Side-chain edits in a nanobody designed against a RelE/ParE family toxin

The target is a bacterial RelE/ParE family toxin from a type II toxin-antitoxin system: MPFEIILAPEANADLRGIRAFHRAEILGAIDSHLQYAPTNLSRSRIKRLRLIDSPAYRLRVGDYRVYYDVNDDAQTVNILRVIHKGDSARYLGEAGGDA

The starting binder is a nanobody (VHH): QVQLVESGGGLVQAGGSLRLSCAASGRTLSTYWIGWFRQAQGKEREFVATILLAFGDTYYTNSVKGRFTISRDDATNTVYLQMNSLKPEDTAIYYCAARRLLSAKGADREGSYNYWGQGTQVTVSS

Co-folded model of the target and the binder:
Amino acid sequence: MPFEIILAPEANADLRGIRAFHRAEILGAIDSHLQYAPTNLSRSRIKRLRLIDSPAYRLRVGDYRVYYDVNDDAQTVNILRVIHKGDSARYLGEAGGDA
Amino acid sequence: QVQLVESGGGLVQAGGSLRLSCAASGRTLSTYWIGWFRQAQGKEREFVATILLAFGDTYYTNSVKGRFTISRDDATNTVYLQMNSLKPEDTAIYYCAARRLLSAKGADREGSYNYWGQGTQVTVSS
């Protein structure tokens, strides 16, 4: 059964700020890779982020990174942020920081 | 799950207007496309219009462009189809449907829609 995709408010805002062409690419990738196998790791596409509790996963889509958590019990994928690659290190530092 | 209830159908003279409503319940639908399909007697059900709730992206079948407008009320879980300049060939049962895939590709295909309303009759007299 497919996972239910949930956009956190921050991810919704991230996507609203992305040009429609790139947003369409990102949404297509979410459909293709996260609906059925959100934890199927790959060399370059889906990565597990073990150094922090959340986000636990990252999907790479061109110059963008989709950060998400998976709840197997609820069968949900919670999309937390959609970050341009140039901002990813800052985001991950903040997510994994002392806070 | 998702439940959809259409309203606003009825009888109207050619050139007139109607607004259809689709009230959705059961869960947050921001990641869904909500669309309208219609089926005239003796014909296959056909795509009319659809909107991705989170971002407001819209698509219309060519025969309704400029006459029909799909919109969402941000305060409610309701999608509207404003139908202006109605023609007898717009006569059909109008169905609201919800689609869980986020991509626009195939959003005009009825087979990609997971949840369906009961339909509301629109009759346009000449």

The site combines a target strand (E4 to L7) with a helical surface, where hydrophobic L15, L27 and I30 lie among N12, R16, R23, D31 and Q35. Initially, the binder's CDR1 meets the strand, CDR2 lies near target R16 and R23, and CDR3 near target D31 and Q35. Numbering is sequential along each chain and follows no antibody scheme. All structures and effects on binding are computed, not measured.

Mutant 1 combines D57→E in CDR2 with R100→L and G111→S in CDR3, and is computed to be favorable. E57 drops the salt bridge to target R23. R100 packs against target P2 and hydrogen-bonds to Q35 and the F3 backbone, whereas L100 only bonds to Q35 through its backbone. Position 111 makes no stable contact, and binder Y32 moves from target E4 to the I5 backbone. These changes do not readily explain the gain. All three edits are kept.

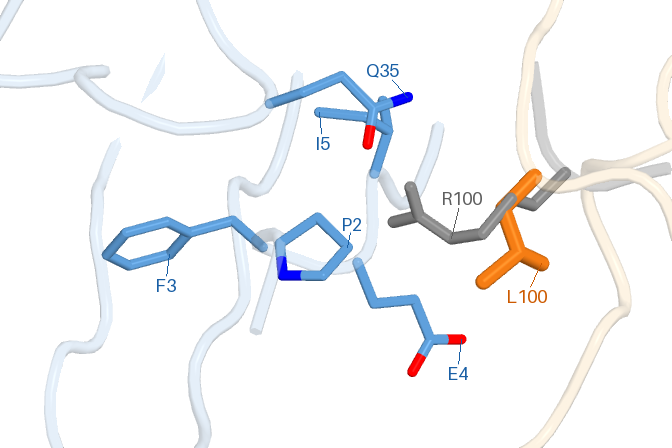
R100→L near target P2, F3 and Q35, with the old side chain gray, the new one orange and target residues blue. These views use one predicted model apiece and draw its polar contacts as dashes; the discussion ignores those that don't recur across predictions.

Mutant 2 carries L29→S in CDR1 and F55→L in CDR2, and its predicted affinity is far lower than that of the best design so far. S29 gains a hydrogen bond to target E4, but L55 loses target L7 and L27 while retaining N12, L15 and R16. Leucine may be too small to span the surface the ring covers.

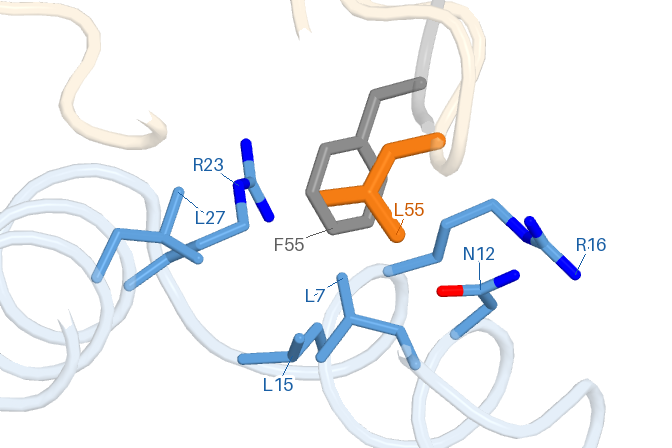
F55→L among target L7, N12, L15, R16 and L27.

In mutant 3, I34→M in CDR1 and F55→W give higher predicted affinity. W55 exchanges target L7 and N12 for R23, while M34 has no stable contact. Binder T31 gains target I6, and binder L102 trades target I30 for I5. An indole plausibly suits a hydrophobic patch flanked by arginines, although M34 could contribute indirectly. Both edits are carried forward.

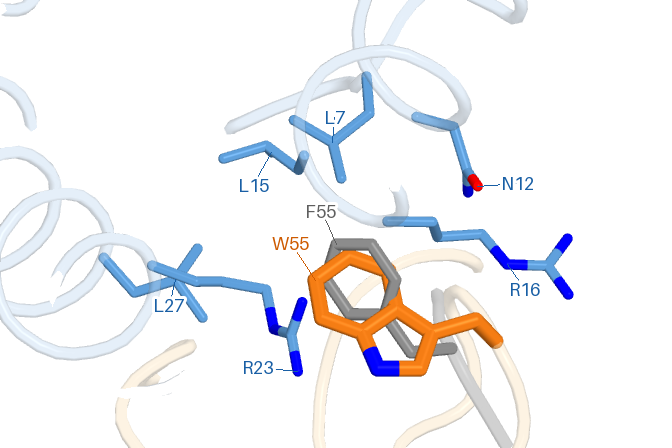
F55→W among target L15, R16, R23 and L27.

Mutant 4, with R27→G and T31→D in CDR1 and L101→S in CDR3, is computed to be strongly unfavorable. The binder cannot be placed reliably. The edits remove the side chains that pair with target E4, rest on target I6 and L7, and cover target D31, respectively; any of these losses could matter.

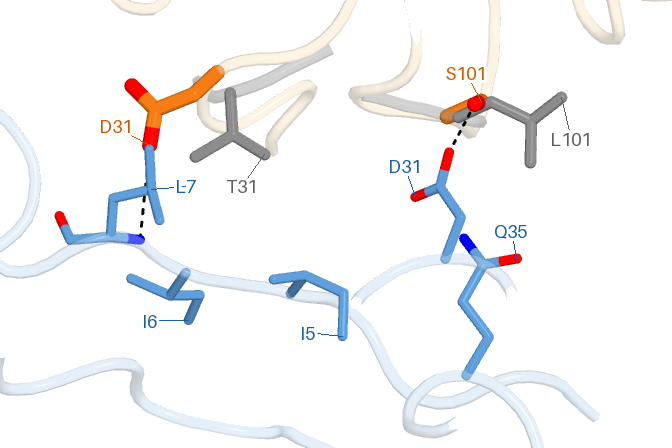
Binder T31→D and L101→S with target I5, I6, L7 and D31.

With R27→Y, T28→V and L101→F, mutant 5 has much lower predicted affinity, and its binding geometry is uncertain. Binder T28 only grazes target E4 beforehand, so loss of the R27 salt bridge to E4, or added bulk beside target D31, seems the likelier cause.

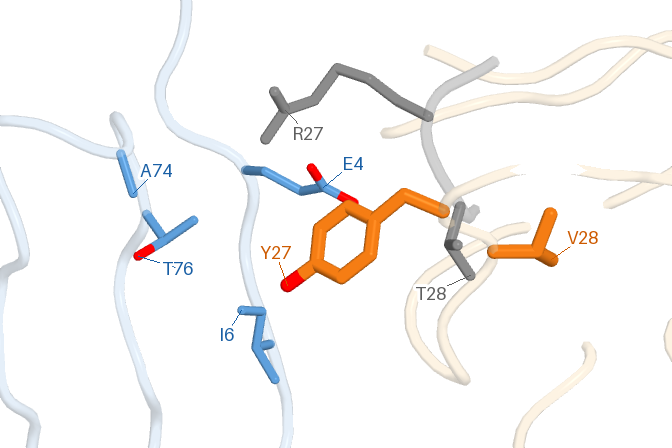
R27→Y and T28→V with target E4, I6 and A74.

Mutant 6 pairs W55→F with A107→Y in CDR3 and is computed to be strongly unfavorable. F55 regains target L7 and N12, loses R23 and forms a backbone hydrogen bond to R16. Binder T31 leaves target I6, and position 107 has no lasting contact in either form. The contacts do not account for so large a drop.

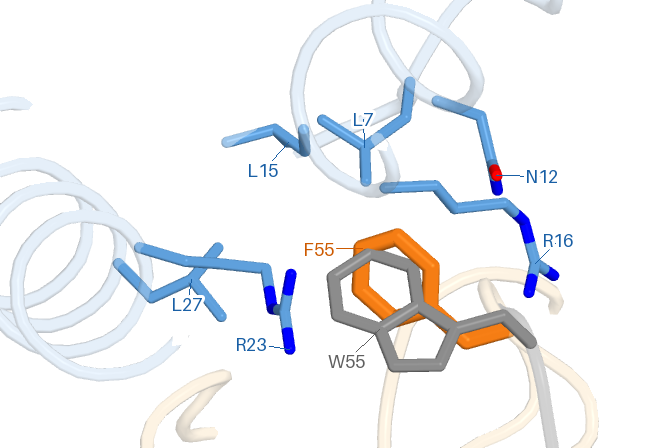
W55→F among target L7, N12, R16 and R23.

Mutant 7 combines T31→V and Y32→H in CDR1 with W55→F, and predicted affinity is higher. The binder shifts on the target. V31 lets go of the strand, H32 keeps the hydrogen bond to the target I5 backbone, and binder L29 and S30 newly engage target I6 and E4, respectively. F55 now spans target L7, N12, L15, R16, R23 and L27. These gains may outweigh the lost backbone hydrogen bonds from binder A54 to target N12 and from binder L100 to target Q35. This becomes the best design so far.

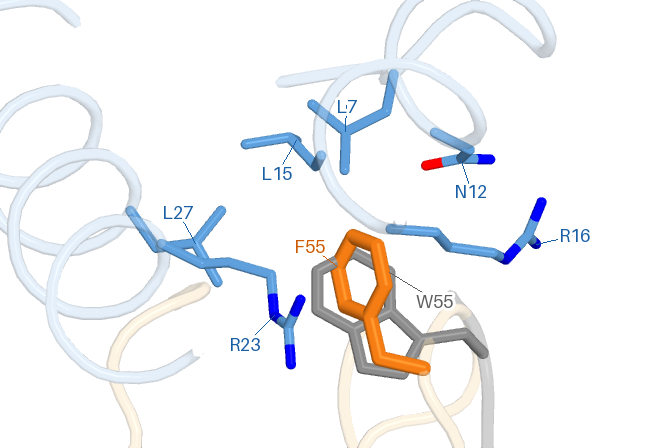
W55→F among target L7, N12, L15, R16, R23 and L27.

In mutant 8, L29→S, L52→Y in CDR2 and R109→S in CDR3 leave predicted affinity about unchanged. S29 still meets target I6, position 52 still just brushes target L27, and position 109 has no stable contact. Binder F55 loses target L7 and L27, and binder L100 loses target E4, without evident net cost. The edits are not kept.

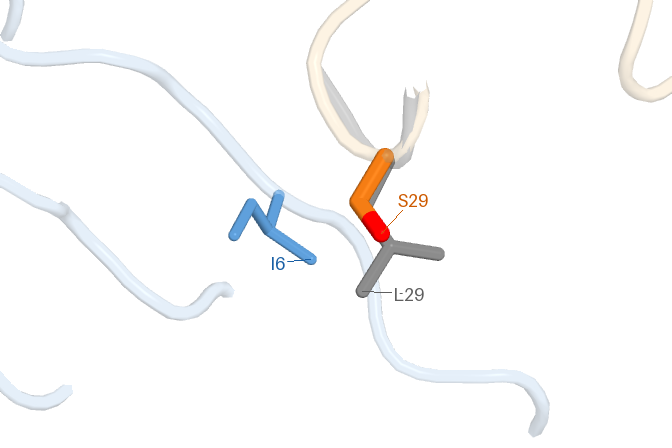
L29→S beside target I6.

Mutant 9 carries F55→G with L102→G and S103→I in CDR3, and is computed to be highly unfavorable. The glycines give up the broad coverage of F55 and the packing of L102 against target I5, L7, L27 and I30. The backbone hydrogen bonds from positions 102 and 103 to target D31 also disappear. The binder resettles with new contacts through its H32, L52 and A54, which apparently cannot replace the lost hydrophobic burial.

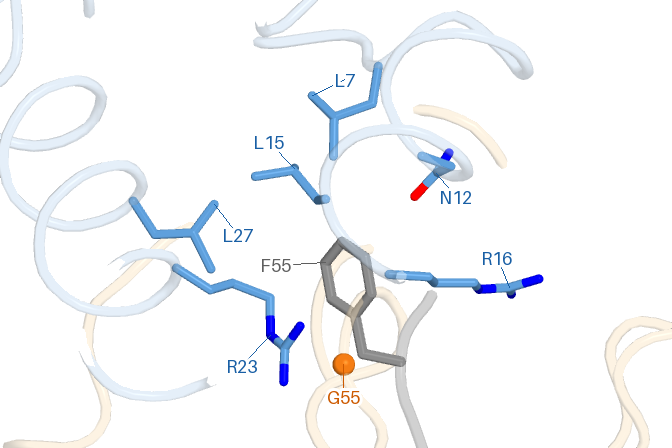
F55→G among target L15, R16, R23 and L27.

L29→S and L102→I lower the predicted affinity of mutant 10. I102 keeps target L7 and L27 but loses I5 and I30, although binder S103 gains contacts with target L27 and D31. Because S29 still meets target I6 and is tolerated in mutant 8, the β-branched shape of isoleucine is the likelier problem.

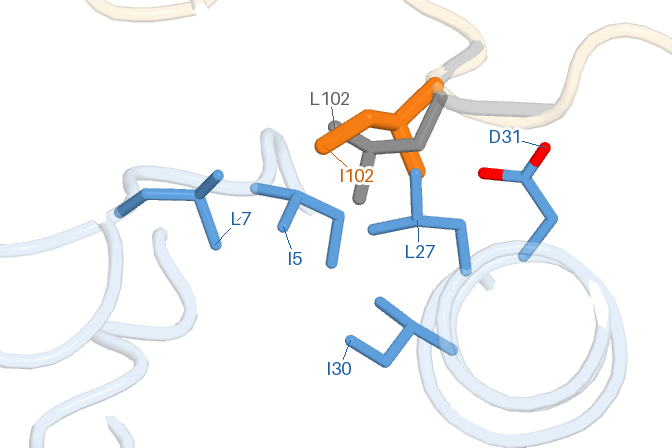
L102→I among target I5, L7, L27 and I30.

Mutant 11, with S30→G, L52→I and L101→I, is computed to be unfavorable. G30 holds target E4 only through its backbone, I101 loosens against target D31, and I52 remains marginal. Binder F55 also loses target L7 and N12, and binder L100 loses target E4. Several small packing losses may add up.

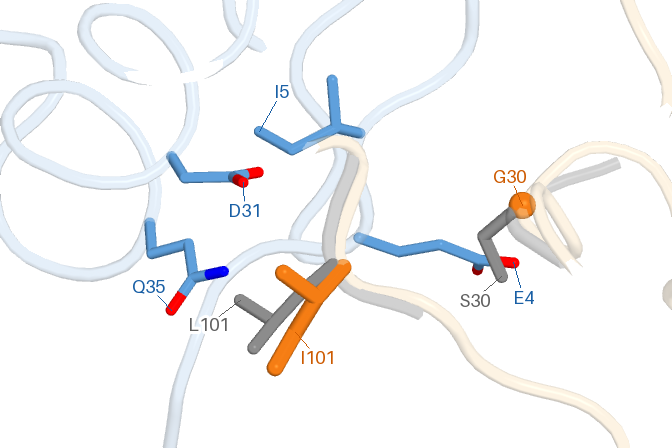
S30→G and L101→I with target E4, D31 and Q35.

For mutant 12, R27→Y, L101→E and L102→F give far lower predicted affinity. Y27 loses both the salt bridge to target E4 and a hydrogen bond to the target A74 backbone, while E101 puts a negative charge beside target D31. F102 preserves the contacts of leucine, which points to electrostatics as the probable cause.

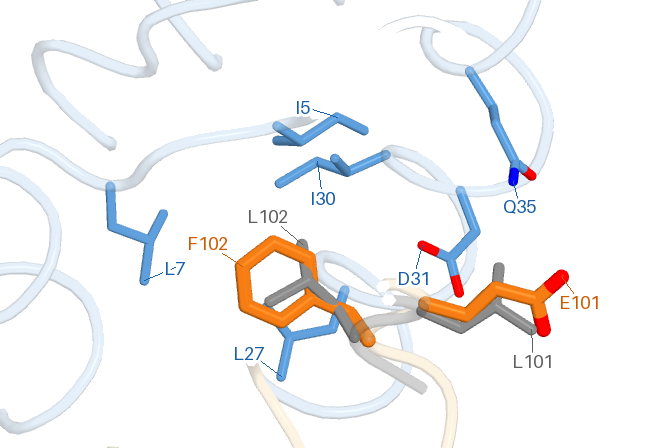
L102→F and L101→E with target I5, L27, I30 and D31.

Mutant 13 combines R27→H, L29→I and F55→W, and predicted affinity is lower. H27, shorter than arginine and mostly neutral, reaches neither target E4 nor A74 consistently. I29 stays on target I6, and W55 gives up target L7 and N12. Since tryptophan is part of a favorable pair in mutant 3, the lost arginine may matter more.

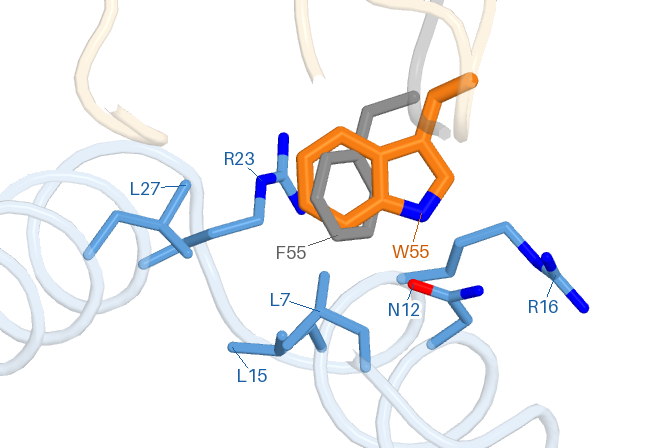
F55→W among target L7, N12, L15 and R16.

The pair L29→Y and L102→D in mutant 14 is computed to be strongly unfavorable. No dependable bound arrangement emerges. Aspartate would bring a charge into the hydrophobic cluster of target I5, L7, L27 and I30, near acidic D31, which is probably costly. An effect of tyrosine beside target I6 cannot be excluded.

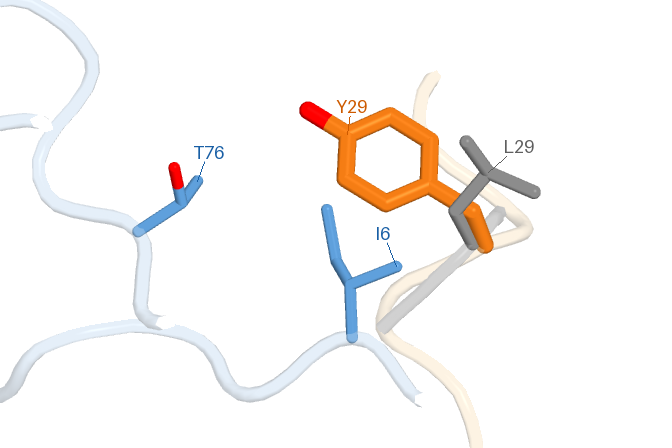
L29→Y near target I6 and T76, with the mutant laid onto the earlier design's pose.

Mutant 15 carries F55→L, L102→F and S103→L, and its predicted affinity is much lower. L55 loses target L7, N12 and L27, and binder S30 and L100 loosen their hold on target E4. F102 and L103 retain the earlier contacts, with L103 adding target G28. As in mutant 2, the missing ring at position 55 is a plausible cause.

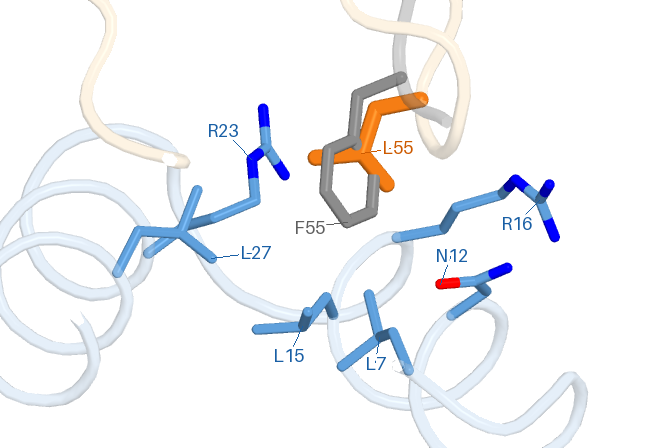
F55→L among target L7, N12, R23 and L27.

In mutant 16, L29→F, L52→I and L100→I are together computed to be unfavorable. F29 touches target E4 as well as I6, but I100 leaves E4 and only skims target Q35. I52 stays peripheral, and binder F55 loses target L7 and N12. The added CDR1 packing apparently fails to offset these losses.

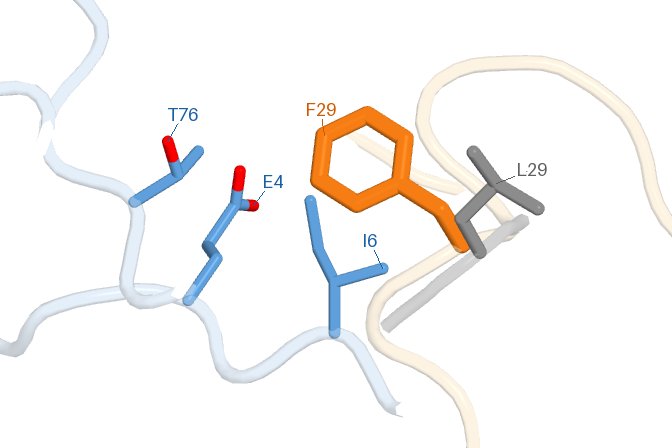
L29→F beside target E4, I6 and T76.

With A54→V in CDR2 and S103→L, mutant 17 has lower predicted affinity. Both positions keep their backbone hydrogen bonds, to target R16 and D31, and add packing on target N12 and G28, respectively. Binder F55, however, loses target L7, N12 and L27, suggesting that the larger side chains disturb its seating.

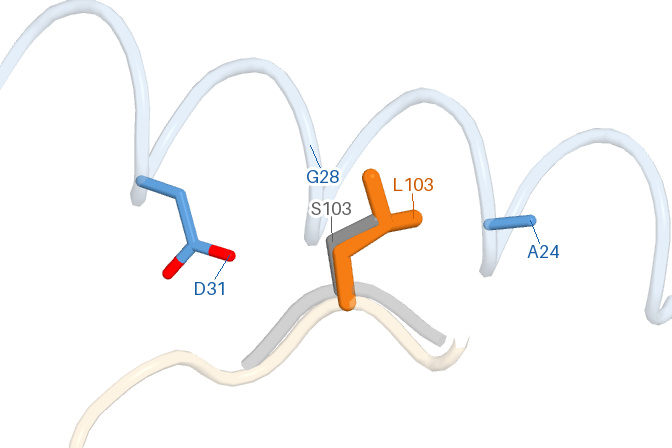
S103→L beside target A24, G28 and D31.

Mutant 18 introduces S30→W and A54→R and is computed to be unfavorable. W30 rests on target E4 without serine's hydrogen bond, and R54 adds contact with target N12. Binder L100 and L102 lose target E4 and L7, respectively. The missing hydrogen bond, extra bulk or positive charge near target R16 could each contribute.

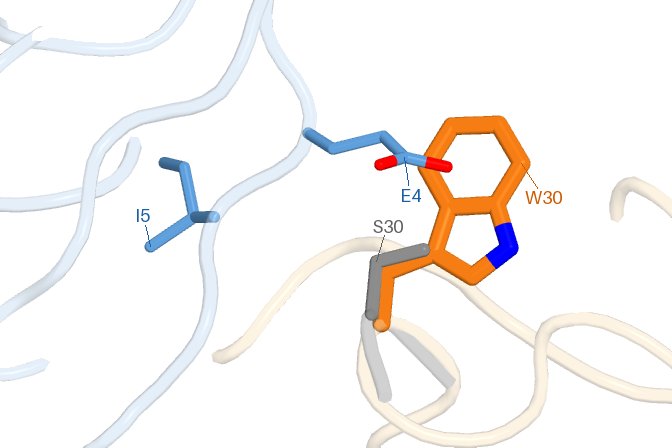
S30→W beside target E4 and I5.

In mutant 19, R27→G, F55→K and L102→F make predicted affinity far lower. The modelled complex is too uncertain to assign contacts. Loss of the salt bridge to target E4 probably compounds the replacement of an aromatic ring by a cation near target R16 and R23.

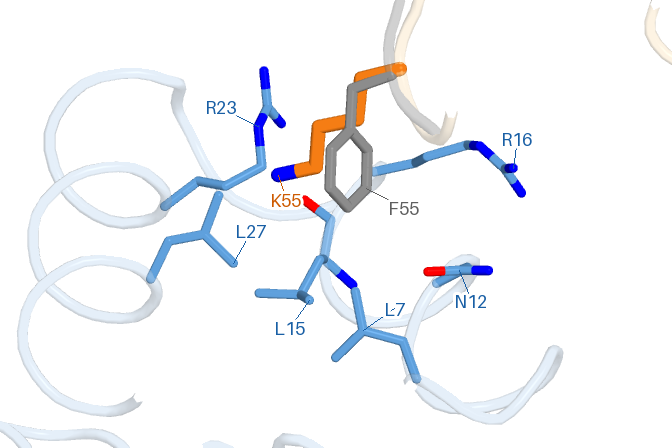
F55→K near target L15, R16, R23 and L27, with the mutant laid onto the earlier design's pose.

The best design overall is mutant 7, with a confidently modelled interface and far higher predicted affinity than the start. It carries T31→V, Y32→H, I34→M, D57→E, R100→L and G111→S: QVQLVESGGGLVQAGGSLRLSCAASGRTLSVHWMGWFRQAQGKEREFVATILLAFGETYYTNSVKGRFTISRDDATNTVYLQMNSLKPEDTAIYYCAARLLLSAKGADRESSYNYWGQGTQVTVSS

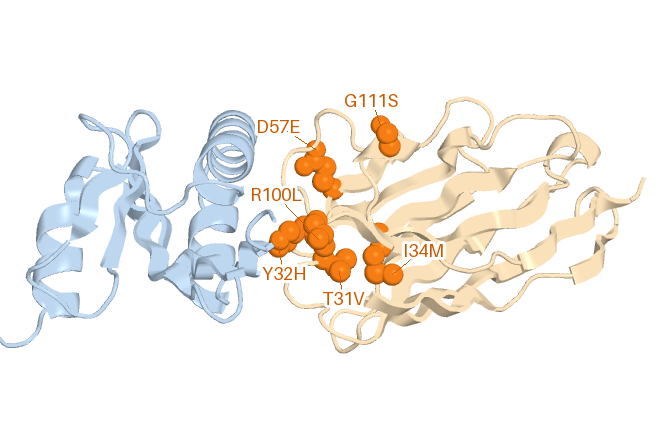
The final complex, with the target pale blue, the binder pale orange and side chains that differ from the start as orange spheres.

Because every mutant combines edits, preferences at single positions are inferences. The predictions favor two hydrophobic anchors on the binder. One is an aromatic residue at 55, lying across target L15, R16, R23 and L27, with the choice between phenylalanine and tryptophan apparently depending on the accompanying edits. The other is leucine at 102, against target I5, L7, L27 and I30. Along the target strand, they favor binder R27 and S30 as partners for E4, and binder H32 bonding to the I5 backbone. Leucines at binder 100 and 101 cover target E4 and D31, while small residues at binder 54 and 103 offer backbone hydrogen bonds to target R16 and D31.

The predictions disfavor replacing binder R27, removing the ring at 55, shrinking or β-branching 102, and adding bulk at 30, 54 or 103. They also argue against acidic residues at binder 101 or 102, near target D31, and basic residues at binder 54 or 55, near the target arginines.